Biochemist: What is the target, and where does the binder sit?

Structural biologist: It is the Streptomyces transcriptional regulator WhiB, possibly just one domain. A two-helix minibinder lies against a patch of strands and loops. All structures and binding effects here are computed predictions, with none measured at the bench.

Biochemist: The target sequence is MSNYTGSVPDTARKTDWRTRAACQDVDPEIFFSALSEETAKAVCRSCPVVEQCLQFALDEDIQFGVYGGLNEDERRSLRRQAVRRQLTTEELTERSRYARQPKEPRTLAWLFEINTIAAFGDHLTWTGPNKAKFQGRTYTPKQVAFLVGRGRPATGILRSTCGTPECVRPEHIADTAERHSMTPEVDAA

The starting binder is MSRREFIEKAHKKYMRIVKINIRIFLYELKKAGGGASLEEKKRIVNAFFDFLESLVKKFFEELQ

So positions up to 64 here are the binder's, and higher ones the target's. What happens with I17L, E28S and F51I?

Structural biologist: In the binder, Ile17 touches target Ile117, Thr125 and Thr127. Glu28 meets Phe120 and hydrogen-bonds to His123, while Phe51 covers Ala118 through Phe120. Predicted affinity is much lower, with no reliable placement of the binder. Smaller side chains at 28 and 51 may leave Phe120 poorly covered.

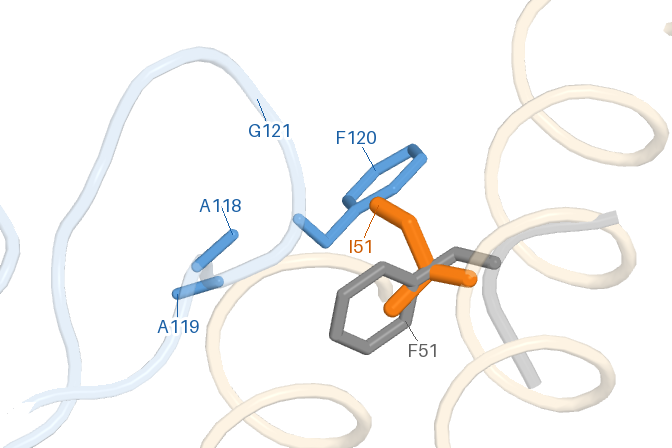
F51I overlaid on the parent's pose near target Ala118 to Gly121, with old side chains gray, new ones orange and target residues blue. Here and below, any dashes link polar atoms that lie close in one sampled model; the text follows the consensus of the predictions, so the two can differ.

Biochemist: And N21Q, I22R and A36G?

Structural biologist: Only Asn21 has steady contacts, touching target Ala119 and hydrogen-bonding to Thr125 and the Phe120 backbone. The variant is predicted to bind far more weakly, and its position is uncertain. Glutamine may be too long for those bonds.

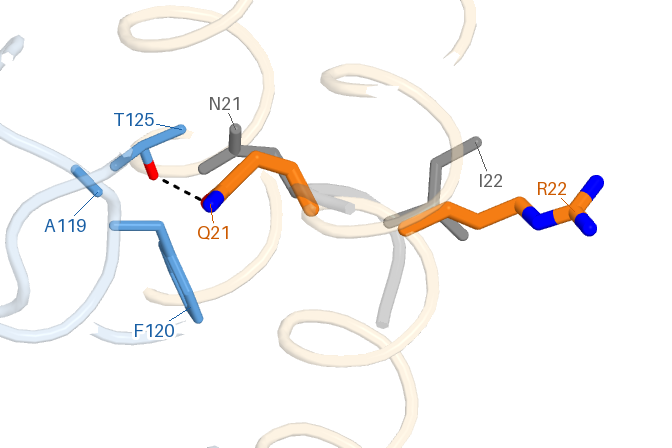
N21Q and I22R with target Ala119, Phe120 and Thr125.

Biochemist: What about Y14I, I17F and A47I?

Structural biologist: Tyr14 grazes target Ile117, Ile17 spans Ile117 and two threonines, and Ala47 meets Phe120. These swaps are predicted to impair binding. Ile47 still reaches Phe120, but Ile14 has no steady partner, Phe17 keeps only Ile117, and contacts with target Arg84 and Gln86 disappear. The phenyl ring may fit poorly against the threonines.

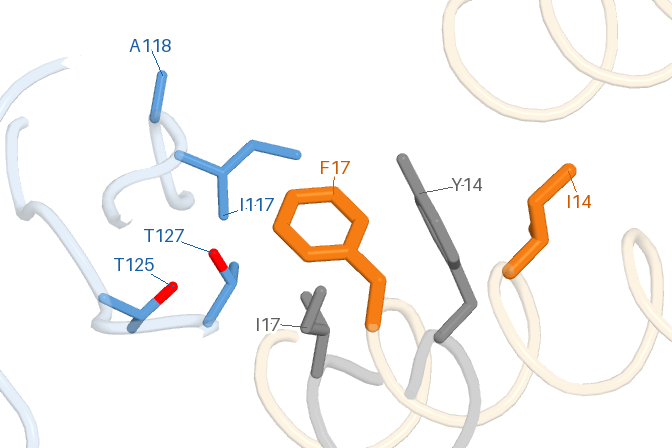
I17F and Y14I with target Ile117, Ala118, Thr125 and Thr127.

Biochemist: How do R16N, F51L and Q64Y fare?

Structural biologist: Arg16 hydrogen-bonds to the target's Thr127 backbone, Phe51 covers Ala118 through Phe120, and the Gln64 backbone bonds to Arg85. Predicted affinity is lower. Asn16 loses contact and Leu51 misses Ala118, probably because both are shorter. Tyr64 only brushes the target. Binder Glu61 gains a backbone bond to Arg85, but Glu28 loses its bond to His123.

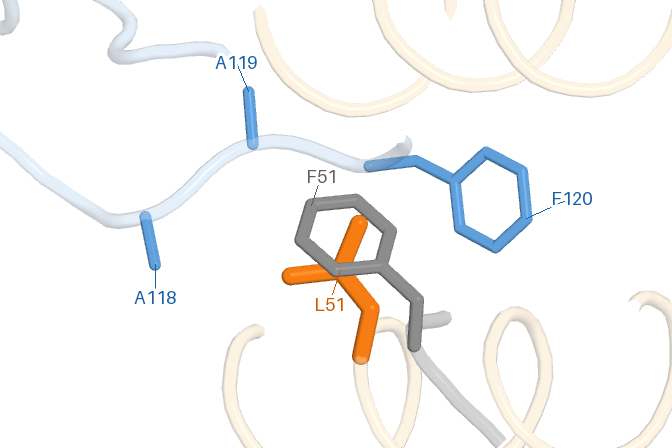
F51L with target Ala118, Ala119 and Phe120.

Biochemist: Suppose the swaps are I24Q, Y27N and L63Y?

Structural biologist: Ile24 nestles against target Phe120, His123 and Thr164, Tyr27 rests on Gly163, and Leu63 skims Arg85. This variant is predicted to bind much worse, with no dependable docking. A polar amide at 24 plausibly suits the Phe120 ring poorly.

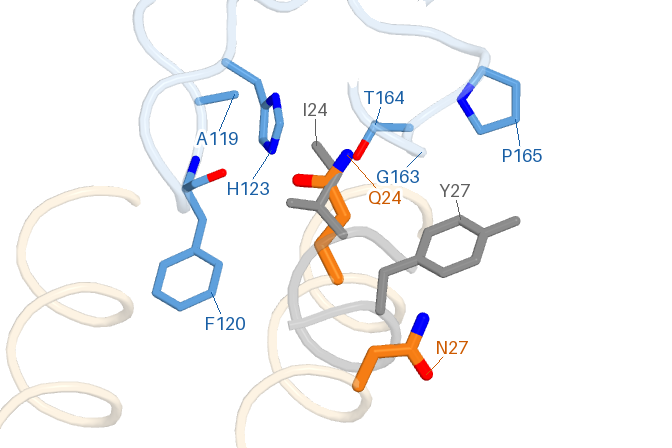
I24Q and Y27N with target Phe120, His123, Gly163 and Thr164.

Biochemist: What of M1R, I20A and F25Y?

Structural biologist: Met1 brushes target Val83 and Arg84, Ile20 leans on Glu166, and Phe25 on Phe120. The model predicts weaker binding. Arg1 has no steady contact, Ala20 only grazes Thr125 and Glu166, and Tyr25 stays on Phe120. Alanine may be too small to fill its space.

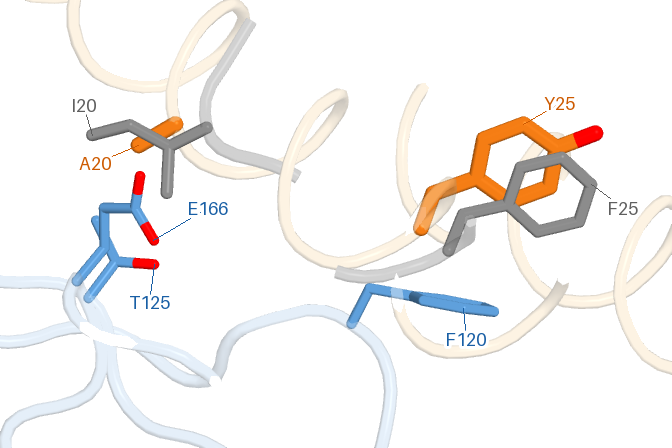
I20A and F25Y with target Phe120, Thr125 and Glu166.

Biochemist: And F6Y, I20N and E28S?

Structural biologist: Phe6 lies against target Arg84 and Arg85, Ile20 against Glu166, and Glu28 against Phe120 and His123. Predicted affinity is far lower, and no trustworthy complex emerges. E28S has now appeared in two such variants, though never alone.

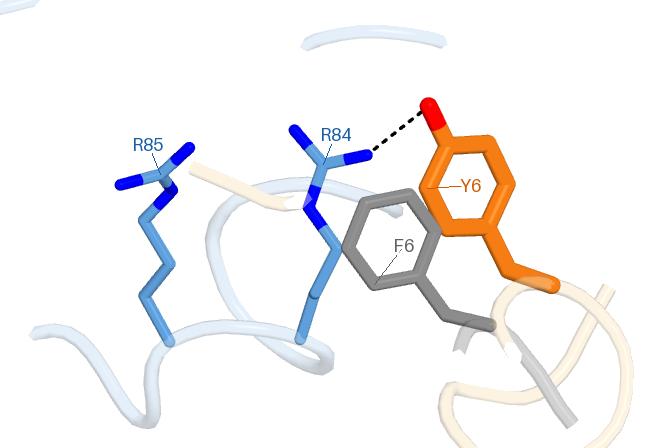
F6Y with target Arg84 and Arg85.

Biochemist: How about I20R, F48L and Q64F?

Structural biologist: Ile20 contacts target Glu166, Phe48 contacts Phe120, and Gln64 bonds to Arg85 through its backbone. The set is predicted to impair binding severely, leaving the pose unresolved. Losing aromatic contact at 48 could outweigh any attraction between Arg20 and Glu166.

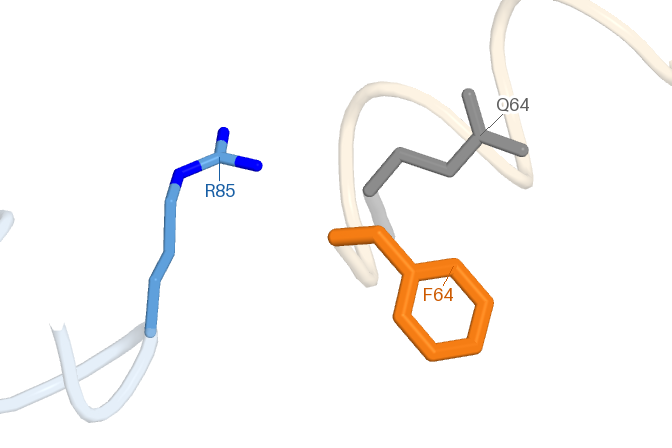
Q64F with target Arg85.

Biochemist: What do F6R, Y14W and Y27R do?

Structural biologist: Phe6 rests on target Arg84 and Arg85, Tyr14 just reaches Ile117, and Tyr27 lies on Gly163. Predicted affinity is higher, and this becomes the parent sequence. Trp14 presses against Ile117, and Arg27 joins binder Arg23 in salt-bridging to Glu166. Those gains may outweigh Arg6 approaching the like-charged Arg84 and binder Arg3 losing its contacts, but no swap is isolated.

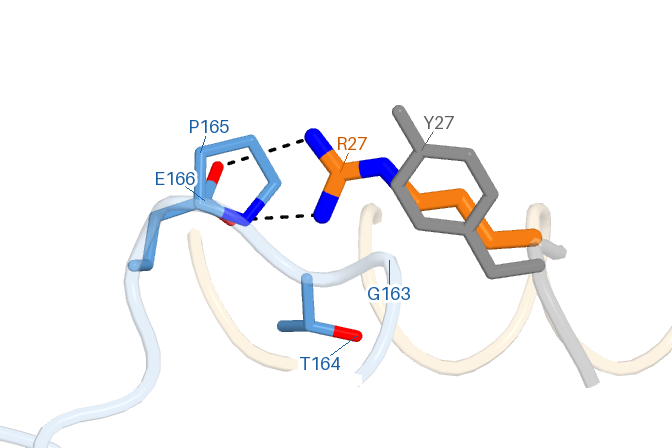
Y27R with target Gly163, Thr164, Pro165 and Glu166.

Biochemist: From that parent, what about E28F, A47L and F48M?

Structural biologist: All three original residues touch target Phe120. The variant is predicted to bind much more weakly. Phe28 and Leu47 keep that contact, but Met48 hardly does. Binder Trp14 loses Ile117 and Asn21 loses Ala119, suggesting that reshaping the pocket around Phe120 shifts the binder.

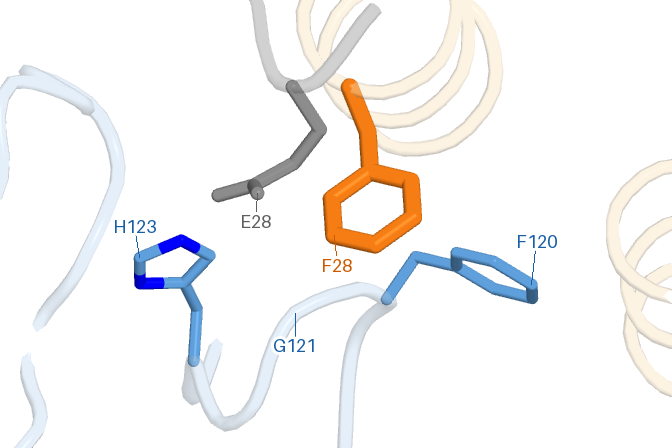
E28F with target Phe120, Gly121 and His123.

Biochemist: And A10L, I20T and F25L?

Structural biologist: Ala10 has no steady partner, Ile20 now touches target Thr125 and Glu166, and Phe25 meets Phe120. This variant is predicted to bind more tightly and takes over as the parent sequence. Leu10 stays off the target, Thr20 keeps Glu166, and Leu25 keeps Phe120, while binder Glu28 eases off that ring. Threonine retains isoleucine's branching and may better suit a charged neighbor, but no new contact explains the gain.

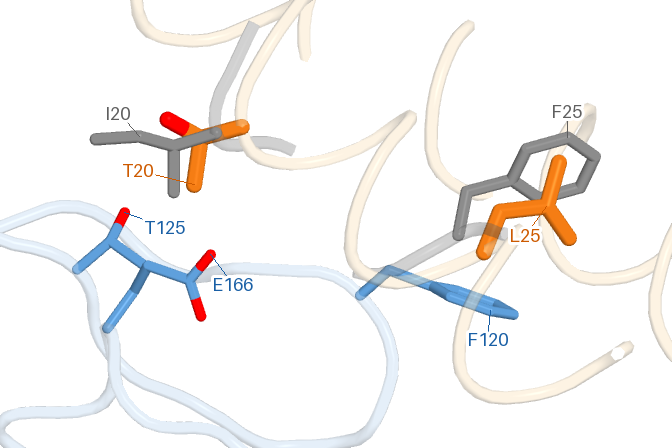
I20T and F25L with target Phe120, Thr125 and Glu166.

Biochemist: What happens with I44Q, F48S and K58E?

Structural biologist: Ile44 and Phe48 flank target Phe120, and Lys58 grazes Ile117. Predicted affinity is much lower. The replacements touch the same residues, but binder Ile24 leaves Phe120 for Glu166, and Asn21 trades its Phe120 backbone bond for one to Thr125. A more polar pocket probably holds the ring less well.

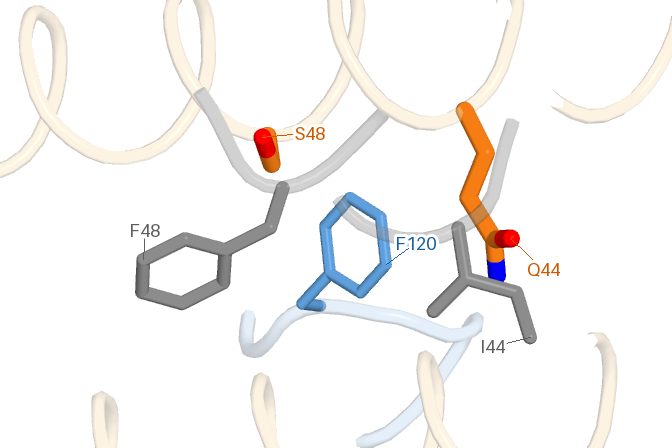
F48S and I44Q with target Phe120.

Biochemist: What about R27I, F48H and F51M?

Structural biologist: Arg27 pairs with target Glu166, Phe48 meets Phe120, and Phe51 covers Ala118 through Phe120. The prediction is for far worse binding, without a credible pose. Isoleucine cannot form the salt bridge, and histidine and methionine may be poor substitutes for the two phenyl rings.

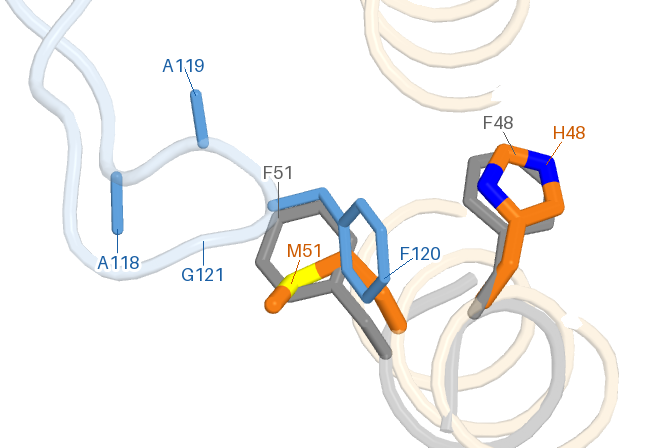
F51M and F48H overlaid on the parent's pose near target Ala118 to Gly121.

Biochemist: And R16N, E28A and F48L?

Structural biologist: Arg16 bonds to the target's Thr127 backbone, Glu28 now only skims Phe120, and Phe48 sits against it. Together they are predicted to impair binding greatly, and the binder's placement is unclear. Every variant replacing Phe48 fares this way, which suggests its ring matters, though other swaps always accompany it.

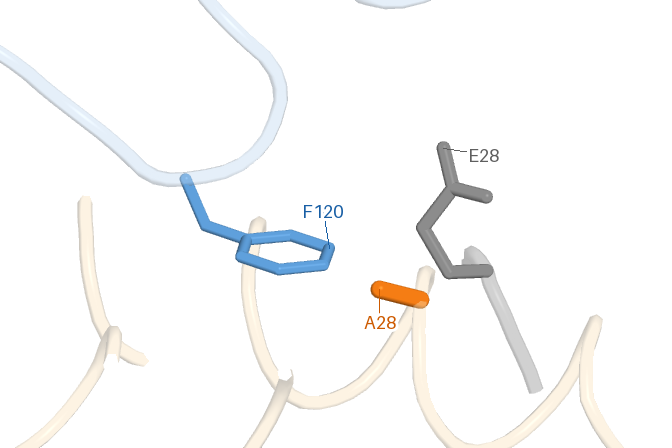
E28A with target Phe120.

Biochemist: How do R23F, R27E and E28L fare?

Structural biologist: Both arginines form salt bridges with target Glu166, while Glu28 brushes Phe120. Predicted affinity is far lower. Phe23 touches Pro165 and Leu28 meets Phe120, but Glu27 finds no partner, and binder Thr20, Leu25 and Ile44 lose contacts. Removing both bridges and placing an acid near Glu166 is a likely cause.

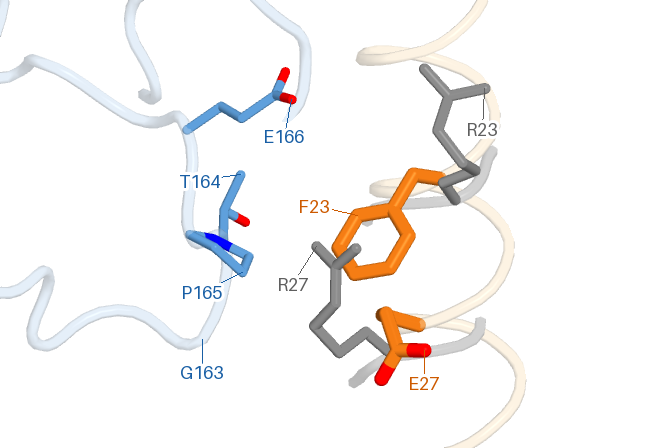
R23F and R27E with target Gly163, Thr164, Pro165 and Glu166.

Biochemist: Which design is best overall?

Structural biologist: The one carrying F6R, A10L, Y14W, I20T, F25L and Y27R. It is predicted to bind far better than the starting binder, with a confidently modelled interface.

Its sequence is MSRRERIEKLHKKWMRIVKTNIRILLRELKKAGGGASLEEKKRIVNAFFDFLESLVKKFFEELQ

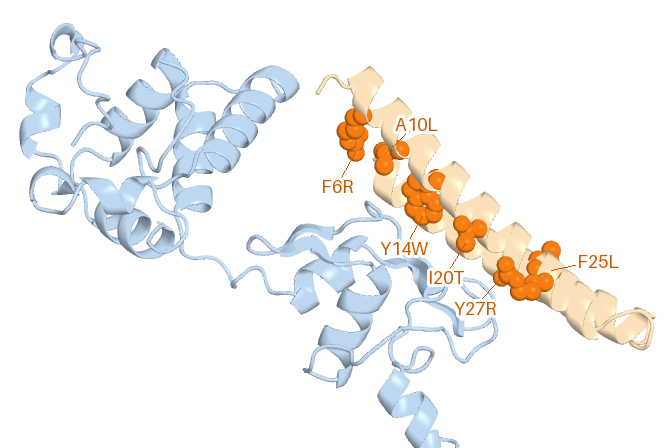
The final complex, with the target pale blue, the binder pale orange and side chains that differ from the start as orange spheres.

Biochemist: So what does this target want from a binder?

Structural biologist: The predictions favor a nonpolar pocket around target Phe120, built from binder Ile24, Leu25, Ile44, Ala47, Phe48 and Phe51. They favor Trp14 and Ile17 against target Ile117, with Asn21 and Arg16 hydrogen-bonding to the backbones of Phe120 and Thr127. Target Glu166 suits arginines at binder positions 23 and 27, with a small branched threonine at 20.

They disfavor polar residues in the pocket, replacing Phe48 or Phe51, and trading away the two salt bridges. Glu28 also seems worth keeping, since every variant replacing it is predicted to bind much worse, although its faint final contact does not explain why. All these swaps come in groups, so each single-position preference remains an inference.